# Designing a minibinder against a YrbI-family phosphatase

The binder covers a patch where two helices of the target flank a short stretch of strand, presenting lysines, aromatic rings and exposed backbone. The target is a YrbI-family 3-deoxy-D-manno-octulosonate 8-phosphate phosphatase from Veillonellaceae. All structures and outcomes here are computed, and none is measured.

Target sequence: MMVPLTALRAVALDVDGVLTDGTLYYGARGEIMKAFSARDGMGISLARLGGLQPVIITGRTSTMVAKRAADLKIKYVFQGKENKWQTARDVCRTLQIDIQELAYMGDDWNDLQVLRNCGFSGAPADACQEVRQAVQWVSSYKGGQGAVREWIEYILRAQGKWQDVVSAYDTSVSEICQ

Starting binder, 69 residues: QLSIDEALILLNELVAAVLDDGDEDALDGIVDVYRELKAQYGDSPALRLQAINSYEVASGDDDAADLFQ

The two are predicted to dock like this:
Amino acid sequence: MMVPLTALRAVALDVDGVLTDGTLYYGARGEIMKAFSARDGMGISLARLGGLQPVIITGRTSTMVAKRAADLKIKYVFQGKENKWQTARDVCRTLQIDIQELAYMGDDWNDLQVLRNCGFSGAPADACQEVRQAVQWVSSYKGGQGAVREWIEYILRAQGKWQDVVSAYDTSVSEICQ
Amino acid sequence: QLSIDEALILLNELVAAVLDDGDEDALDGIVDVYRELKAQYGDSPALRLQAINSYEVASGDDDAADLFQ
């Protein structure tokens, strides 16, 4: 069952393959960097200005994710979460929203249970075939290359909030992060 | 005096400090932030959930819920 996009209250995001291109940069002691898109960072800031709660849910643990989230003023960051479906339900309960008010973008098999059950599902252009076939919306952009930005703009425009967000940006430059 | 929203953002900064620098004061700070905000504002399920995950991520301990009662 689809709900109107105007009912969405939160946007939840996977990290690897969504906010990044899925490349894991390994050194001798493990992962040493992640490459994030500044376009996606602006999109997340616009989501906050538009009243959409950004949420990160990742199965991995990374200082780089914690730092990126802090820079973007993302309040809800859940790392080390192998069961993304349970985490999404926990998040909805604590935010006092229905799962149908959650938008979720994912790129691979471990996202499918959330993608099948959330209110609005999205995927980057290079998500795996099973995900692209399961979601309601597929970006023109790859993970880490603007997919999240495009998705958030789509939601904000569908909610009729785009002009209000643009106006809020002009008066709230100190709140914008990339 | 921190708002709950400011505390949620601070928790991510504290996680990063522990993971990046091994900052033991930042790890204790996760518990302290939660306890101070609970004393000031009462129970907040959102703060509790985020604080538990932050501490477990930072410490590697997967049984931290008792610290956040």

The binder's helix 1 lies along target T63, A66, K67 and A70 and reaches K73 through V77. Its helix 3 covers target Y76 through Q79, plus D90 and T94. Each design makes substitutions in the best design so far, initially the starting binder, and is compared with it.

## Design 1

Problem: Binder L11 (helix 1) and L47 (helix 3) have no steady hold on the target. Does predicted binding get better or worse with L11→I and L47→F?

Solution: Much worse, most likely, with no reliable placement on the target. Contacts do not explain this; one substitution may disturb the binder's own packing.

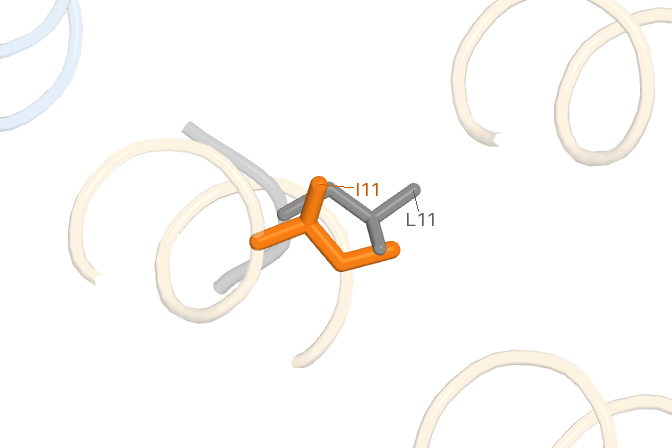
L11→I has no target residue near enough to draw; close-ups show old side chains gray, new ones orange and target residues blue. Dashes in these pictures mark polar contacts in a single prediction; some don't hold up in repeat predictions, and the text doesn't count them.

## Design 2

Problem: Binder L8, in helix 1, rests against target K75 and Y76. Rate L8→E as positive, negative or null for predicted affinity.

Solution: Strongly negative, most likely, and the binding position becomes uncertain. Despite the nearby lysine, a carboxylate probably cannot replace leucine's nonpolar contact.

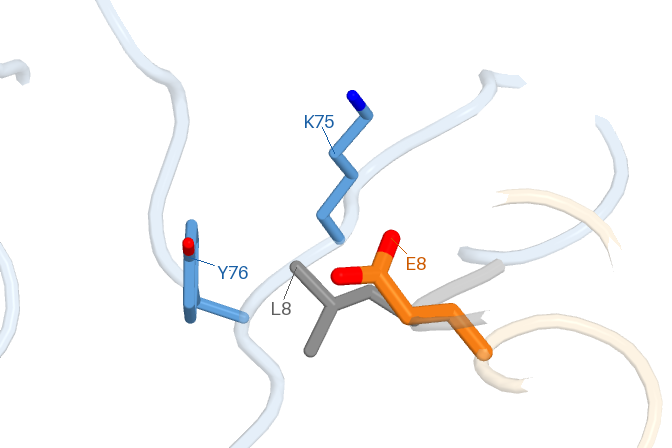
L8→E beside target K75 and Y76.

## Design 3

Problem: If L8→Y replaces the same leucine against target K75 and Y76, would you expect a stronger or weaker binder?

Solution: Far weaker, by prediction, with no dependable docking. Tyrosine offers nonpolar surface, but its rigid ring may fit poorly where leucine sits.

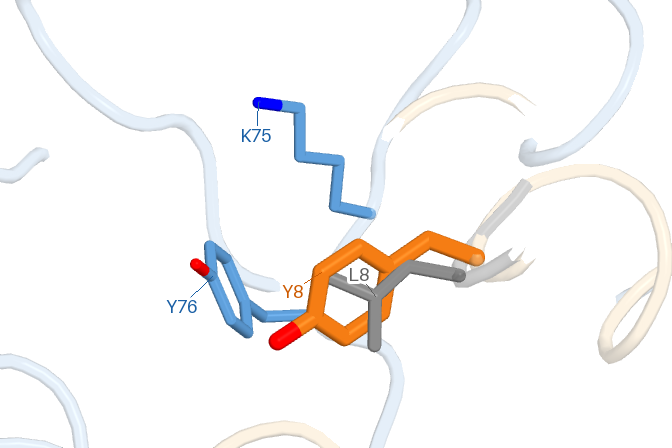
L8→Y beside target K75 and Y76.

## Design 4

Problem: In binder helix 1, N12 touches target A70 and V77 and hydrogen-bonds to the I74 backbone. In helix 3, Q50 bonds to the target's V77 backbone, N53 touches F78 and bonds to the Q79 backbone, and V57 touches Q79. Say whether N12→W, Q50→L, N53→I and V57→Q raise predicted binding.

Solution: They don't; they lower it sharply, leaving no credible modelled complex. Stripping hydrogen-bond partners from the target's backbone is a plausible cause, though no substitution is isolated.

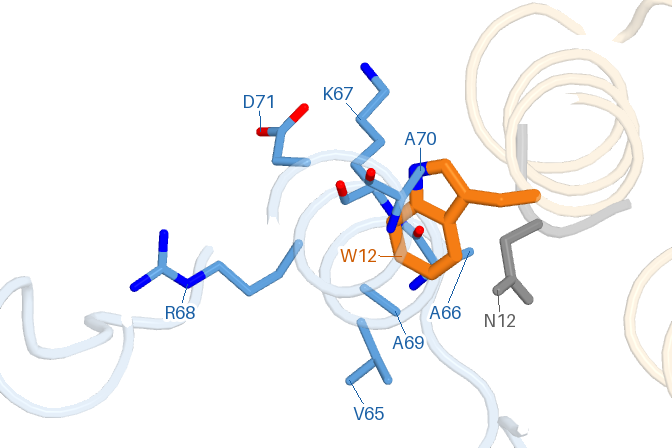
N12→W overlaid on the earlier pose, near target A66, K67 and A70.

## Design 5

Problem: Binder L8 meets target K75 and Y76, D20 forms a salt bridge with K67, L49 lies against F78, D90 and T94, and N53 bonds to the Q79 backbone. Is predicted binding better or worse with L8→F, D20→Q, L49→K and N53→E?

Solution: Much worse, most likely, without a settled position. The lost salt bridge, the altered leucine contacts or the missing amide could each contribute.

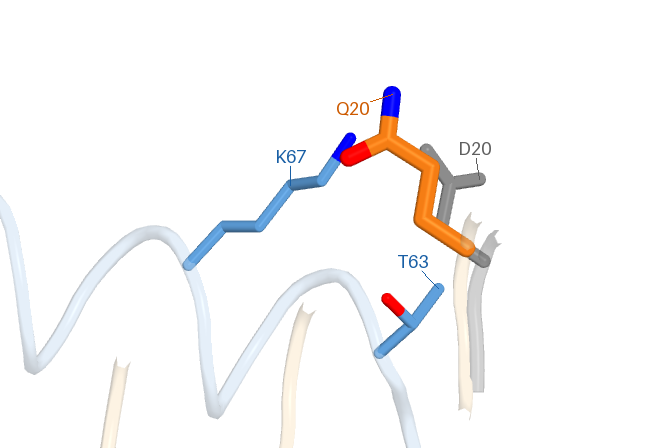
D20→Q overlaid on the earlier pose, near target T63 and K67.

## Design 6

Problem: Rate L8→K, at the binder's contact with target K75 and Y76, as positive, negative or null for predicted affinity.

Solution: Strongly negative, most likely, and placement is unreliable. Either charge and an aromatic ring all fare badly here, suggesting that leucine's compact, nonpolar shape matters.

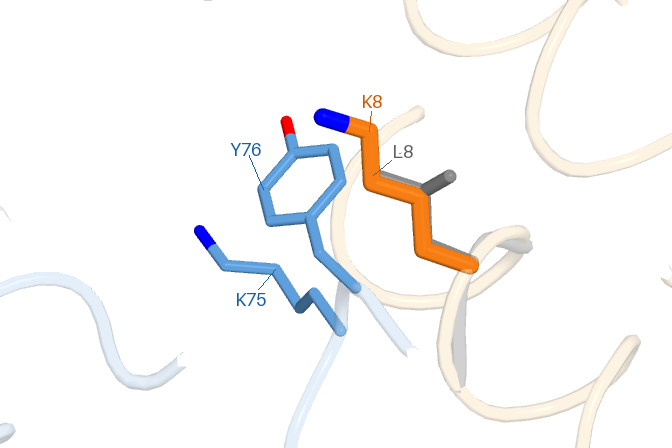
L8→K overlaid on the earlier pose, near target K75 and Y76.

## Design 7

Problem: Binder N12 touches target A70 and V77 and bonds to the I74 backbone. Would you expect N12→Q to give a stronger or weaker binder?

Solution: Far stronger, by prediction, so it is kept. Q12 lies against target A66 and V77, giving up the A70 contact and I74 bond, while binder Q50 gains target F78. The extra methylene may let the helices seat more comfortably.

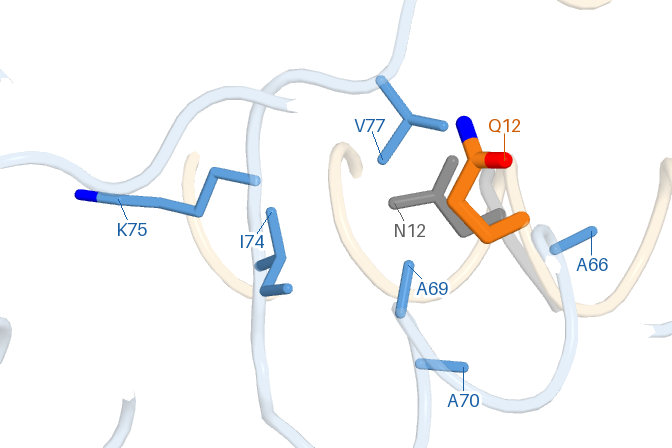
N12→Q among target A66, A70, I74 and V77.

## Design 8

Problem: Binder I9, in helix 1, now sits against target A70 and K73. Say whether I9→N raises predicted binding.

Solution: It doesn't; the prediction falls steeply. N9 only grazes target A69, A70 and K73. A polar amide probably covers the alanine methyl and lysine stem less well than isoleucine.

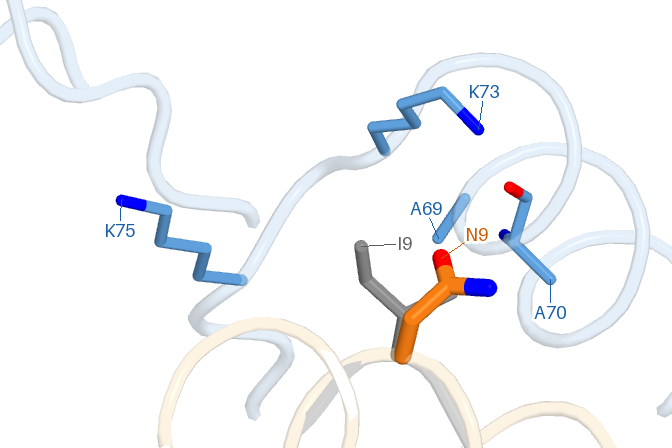
I9→N near target A69, A70, K73 and K75.

## Design 9

Problem: Binder A16 (helix 1) touches target K67, and A46 (helix 3) touches Y76. Does predicted binding get better or worse with A16→T and A46→L?

Solution: Much worse, most likely. T16 adds target A66 and L46 adds T94, but binder Q50 loses its contact with target Y76. Extra bulk at either site may pry the surfaces apart.

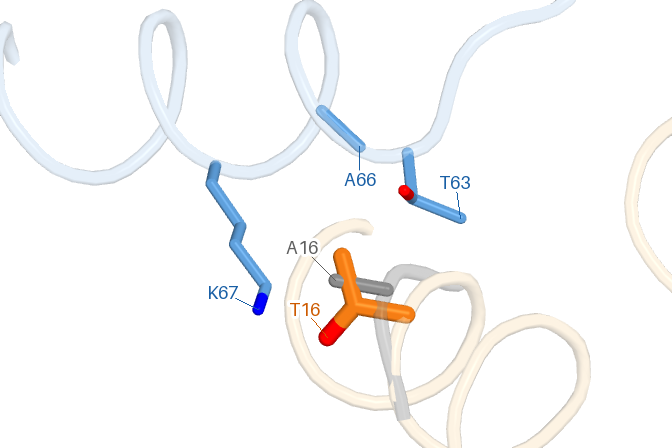
A16→T near target T63, A66 and K67.

## Design 10

Problem: Binder E13, in helix 1, skims target A70. Binder Q50 contacts target Y76, V77 and F78 and bonds to the V77 backbone. Rate E13→L with Q50→S as positive, negative or null for predicted affinity.

Solution: Positive, most likely, and both carry forward. L13 settles against target A70, while S50 merely brushes K75, Y76 and F78. New nonpolar contact may outweigh the lost bond, or serine may relieve crowding; their effects cannot be separated.

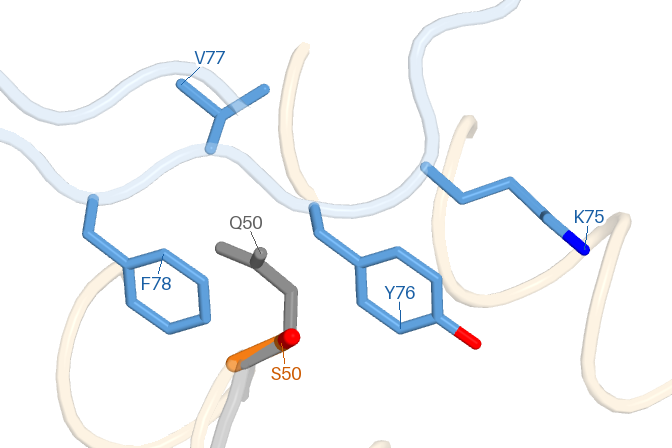
Q50→S near target K75, Y76, V77 and F78.

## Design 11

Problem: Binder A51, in helix 3, makes no lasting target contact. With A51→V, would you expect a stronger or weaker binder?

Solution: Weaker, by prediction. V51 also stays clear of the target, but binder P45 loses target T94. Valine is bulkier and less suited to helices, so it may shift helix 3.

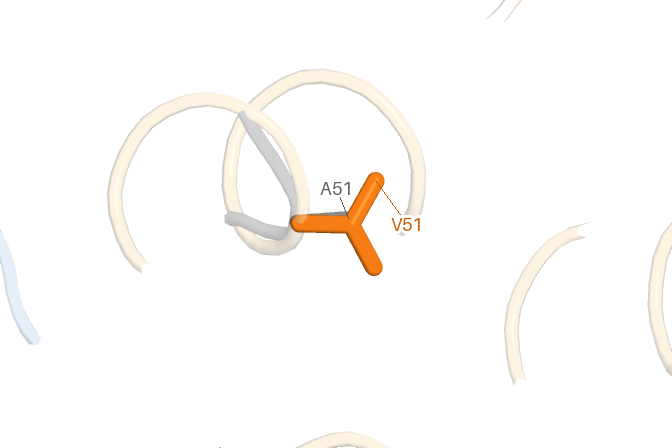
A51→V, with no target residue near enough to draw.

## Design 12

Problem: Binder D28 (helix 2), S44 (a loop), L47 and S54 (helix 3) all lack steady target contacts. Say whether D28→Q, S44→N, L47→F and S54→A raise predicted binding.

Solution: They do, and all are kept. None engages the target, but binder A46 gains target T94, perhaps through subtle repositioning of helix 3. Tolerance of L47→F here casts suspicion on L11→I in design 1, although the backgrounds differ.

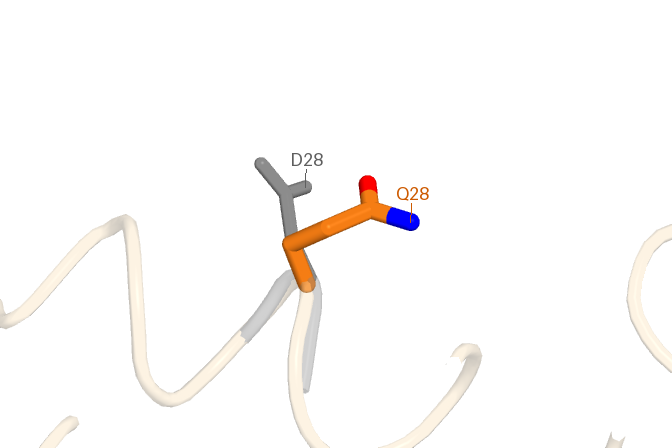
D28→Q, with no target residue near enough to draw.

## Design 13

Problem: Binder D5, in helix 1, forms a salt bridge with target K75, and Q12 meets A66 and V77. Is predicted binding better or worse with D5→E and Q12→D?

Solution: Much worse, most likely, with no trustworthy docking. Aspartate may be too short and charged for those nonpolar neighbours, and glutamate could misalign the salt bridge.

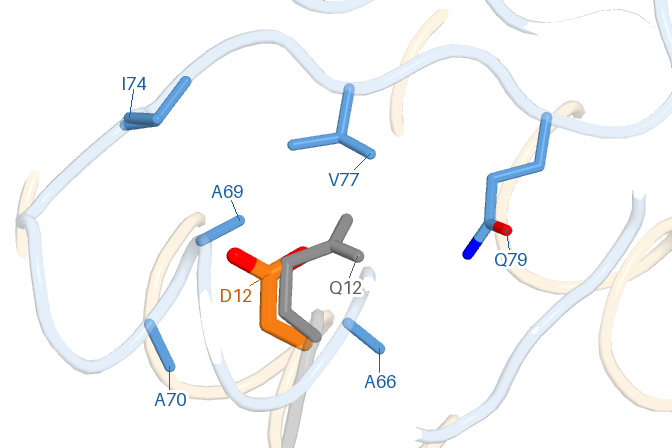
Q12→D overlaid on the earlier pose, near target A66, A70 and V77.

## Design 14

Problem: In binder helix 3, P45 touches target T94, while N53 touches F78 and bonds to the Q79 backbone. Rate P45→N with N53→V as positive, negative or null for predicted affinity.

Solution: Strongly negative, most likely, and the complex is poorly defined. Valine's side chain cannot hydrogen-bond, and losing proline's rigid ring may also matter.

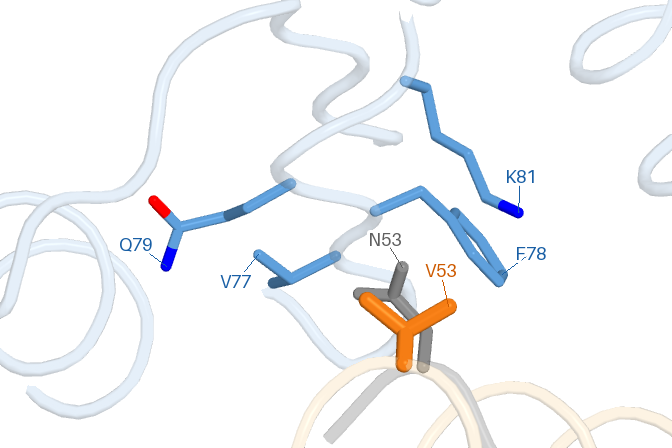
N53→V overlaid on the earlier pose, near target F78 and Q79.

## Design 15

Problem: Binder L8 meets target K75 and Y76; I9 meets A70, K73 and K75; A16 meets K67; and L49 meets F78, D90, V91 and T94. Would you expect L8→V, I9→D, A16→R and L49→F to give a stronger or weaker binder?

Solution: Far weaker, by prediction, with no convincing placement. Several nonpolar contacts change together, and arginine may repel target K67, so blame is uncertain.

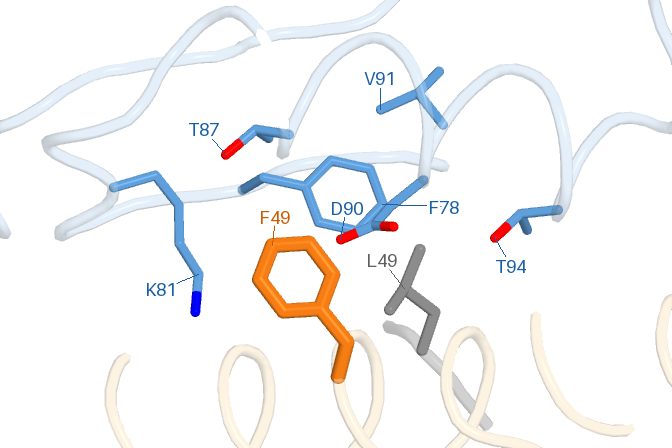
L49→F near target F78, D90, V91 and T94.

## Design 16

Problem: Binder I9 contacts target A70, K73 and K75, L13 contacts A70, L19 contacts T63, and N53 bonds to the Q79 backbone. Say whether I9→V, L13→F, L19→P and N53→F raise predicted binding.

Solution: They don't; it drops sharply, and the binder's position is unresolved. Proline may distort helix 1 and phenylalanine cannot supply N53's bond, though neither is tested alone.

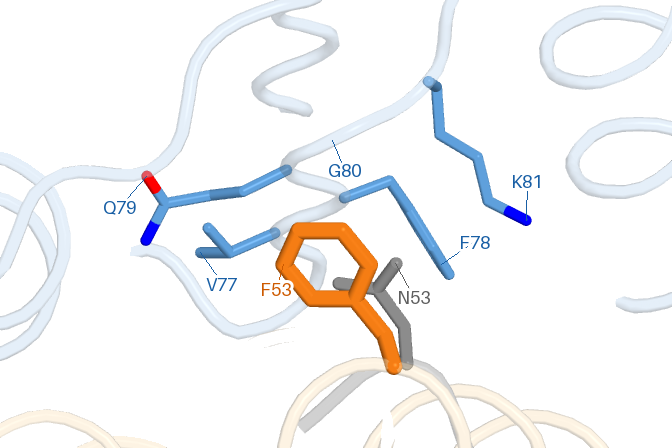
N53→F overlaid on the earlier pose, near target F78, Q79 and K81.

## Design 17

Problem: Binder D5 pairs with target K75, and D20 pairs with K67 and hydrogen-bonds to T63. Binder L8 covers target K75 and Y76, and L49 covers F78, D90, V91 and T94. Is predicted binding better or worse with D5→Y, L8→M, D20→T and L49→Y?

Solution: Much worse, most likely, with no dependable complex. Removing both salt bridges could explain this, as could reshaping the leucine contacts.

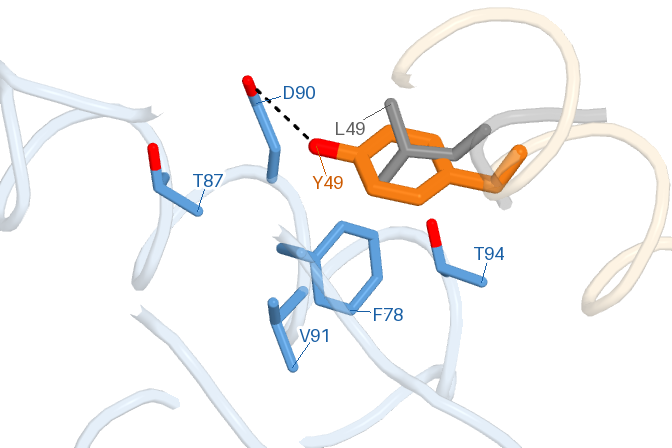
L49→Y near target F78, D90, V91 and T94.

## Design 18

Problem: Binder L8 touches target K75 and Y76, L19 touches T63, A46 touches Y76 and T94, and N53 bonds to the Q79 backbone. Rate L8→W, L19→H, A46→T and N53→I together as positive, negative or null for predicted affinity.

Solution: Strongly negative, most likely, and docking is uncertain. Crowding at binder positions 8 and 46 or the lost backbone bond could be responsible.

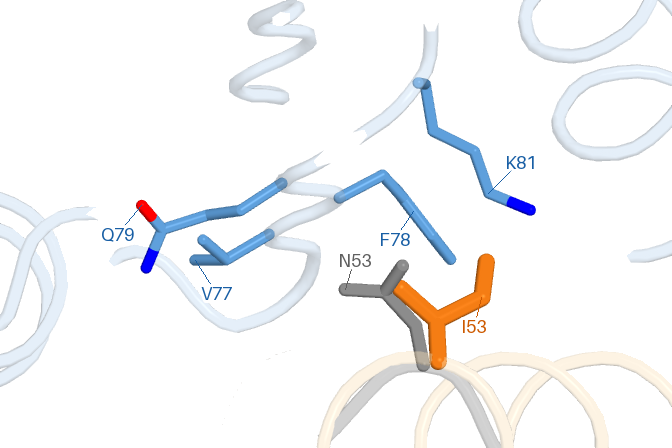
N53→I overlaid on the earlier pose, near target F78 and Q79.

## What this target wants from a binder

The best overall is design 12, which carries N12→Q, E13→L, D28→Q, S44→N, L47→F, Q50→S and S54→A. Its interface is modelled with confidence, and its predicted binding is far better than the starting binder's.

Final binder: QLSIDEALILLQLLVAAVLDDGDEDALQGIVDVYRELKAQYGDNPAFRLSAINAYEVASGDDDAADLFQ

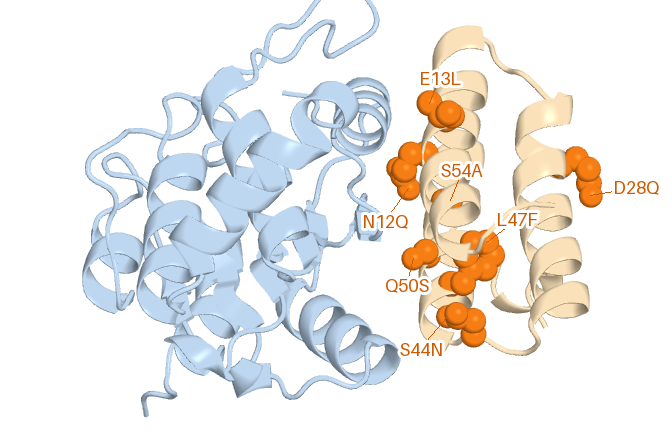
The final complex, with the target pale blue, the binder pale orange and substituted side chains as orange spheres.

On binder helix 1, the predictions most clearly favor leucine at 8 against target K75 and Y76, isoleucine at 9 against A70 and the lysine stems, and glutamine at 12 between A66 and V77. Single substitutions support each choice. Binder L13, V15, A16 and L19 extend the nonpolar strip, while D5 and D20 pair with target K75 and K67.

On helix 3, they favor P45 and a small A46 near target T94, leucine at 49 against F78 and V91, and asparagine at 53 for the Q79 backbone, with V57 touching T61 and Q79. Serine is tolerated at 50. These preferences are less certain, since V57 and the others either change only in combination or contribute alongside their neighbours.

The predictions disfavor charges or aromatic rings at binder position 8, asparagine at 9 and valine at 51. More tentatively, they argue against removing the salt bridges, replacing N53 or enlarging the alanines at 16 and 46. Additional contacts do not guarantee better predicted binding, and residues away from the interface can move it either way.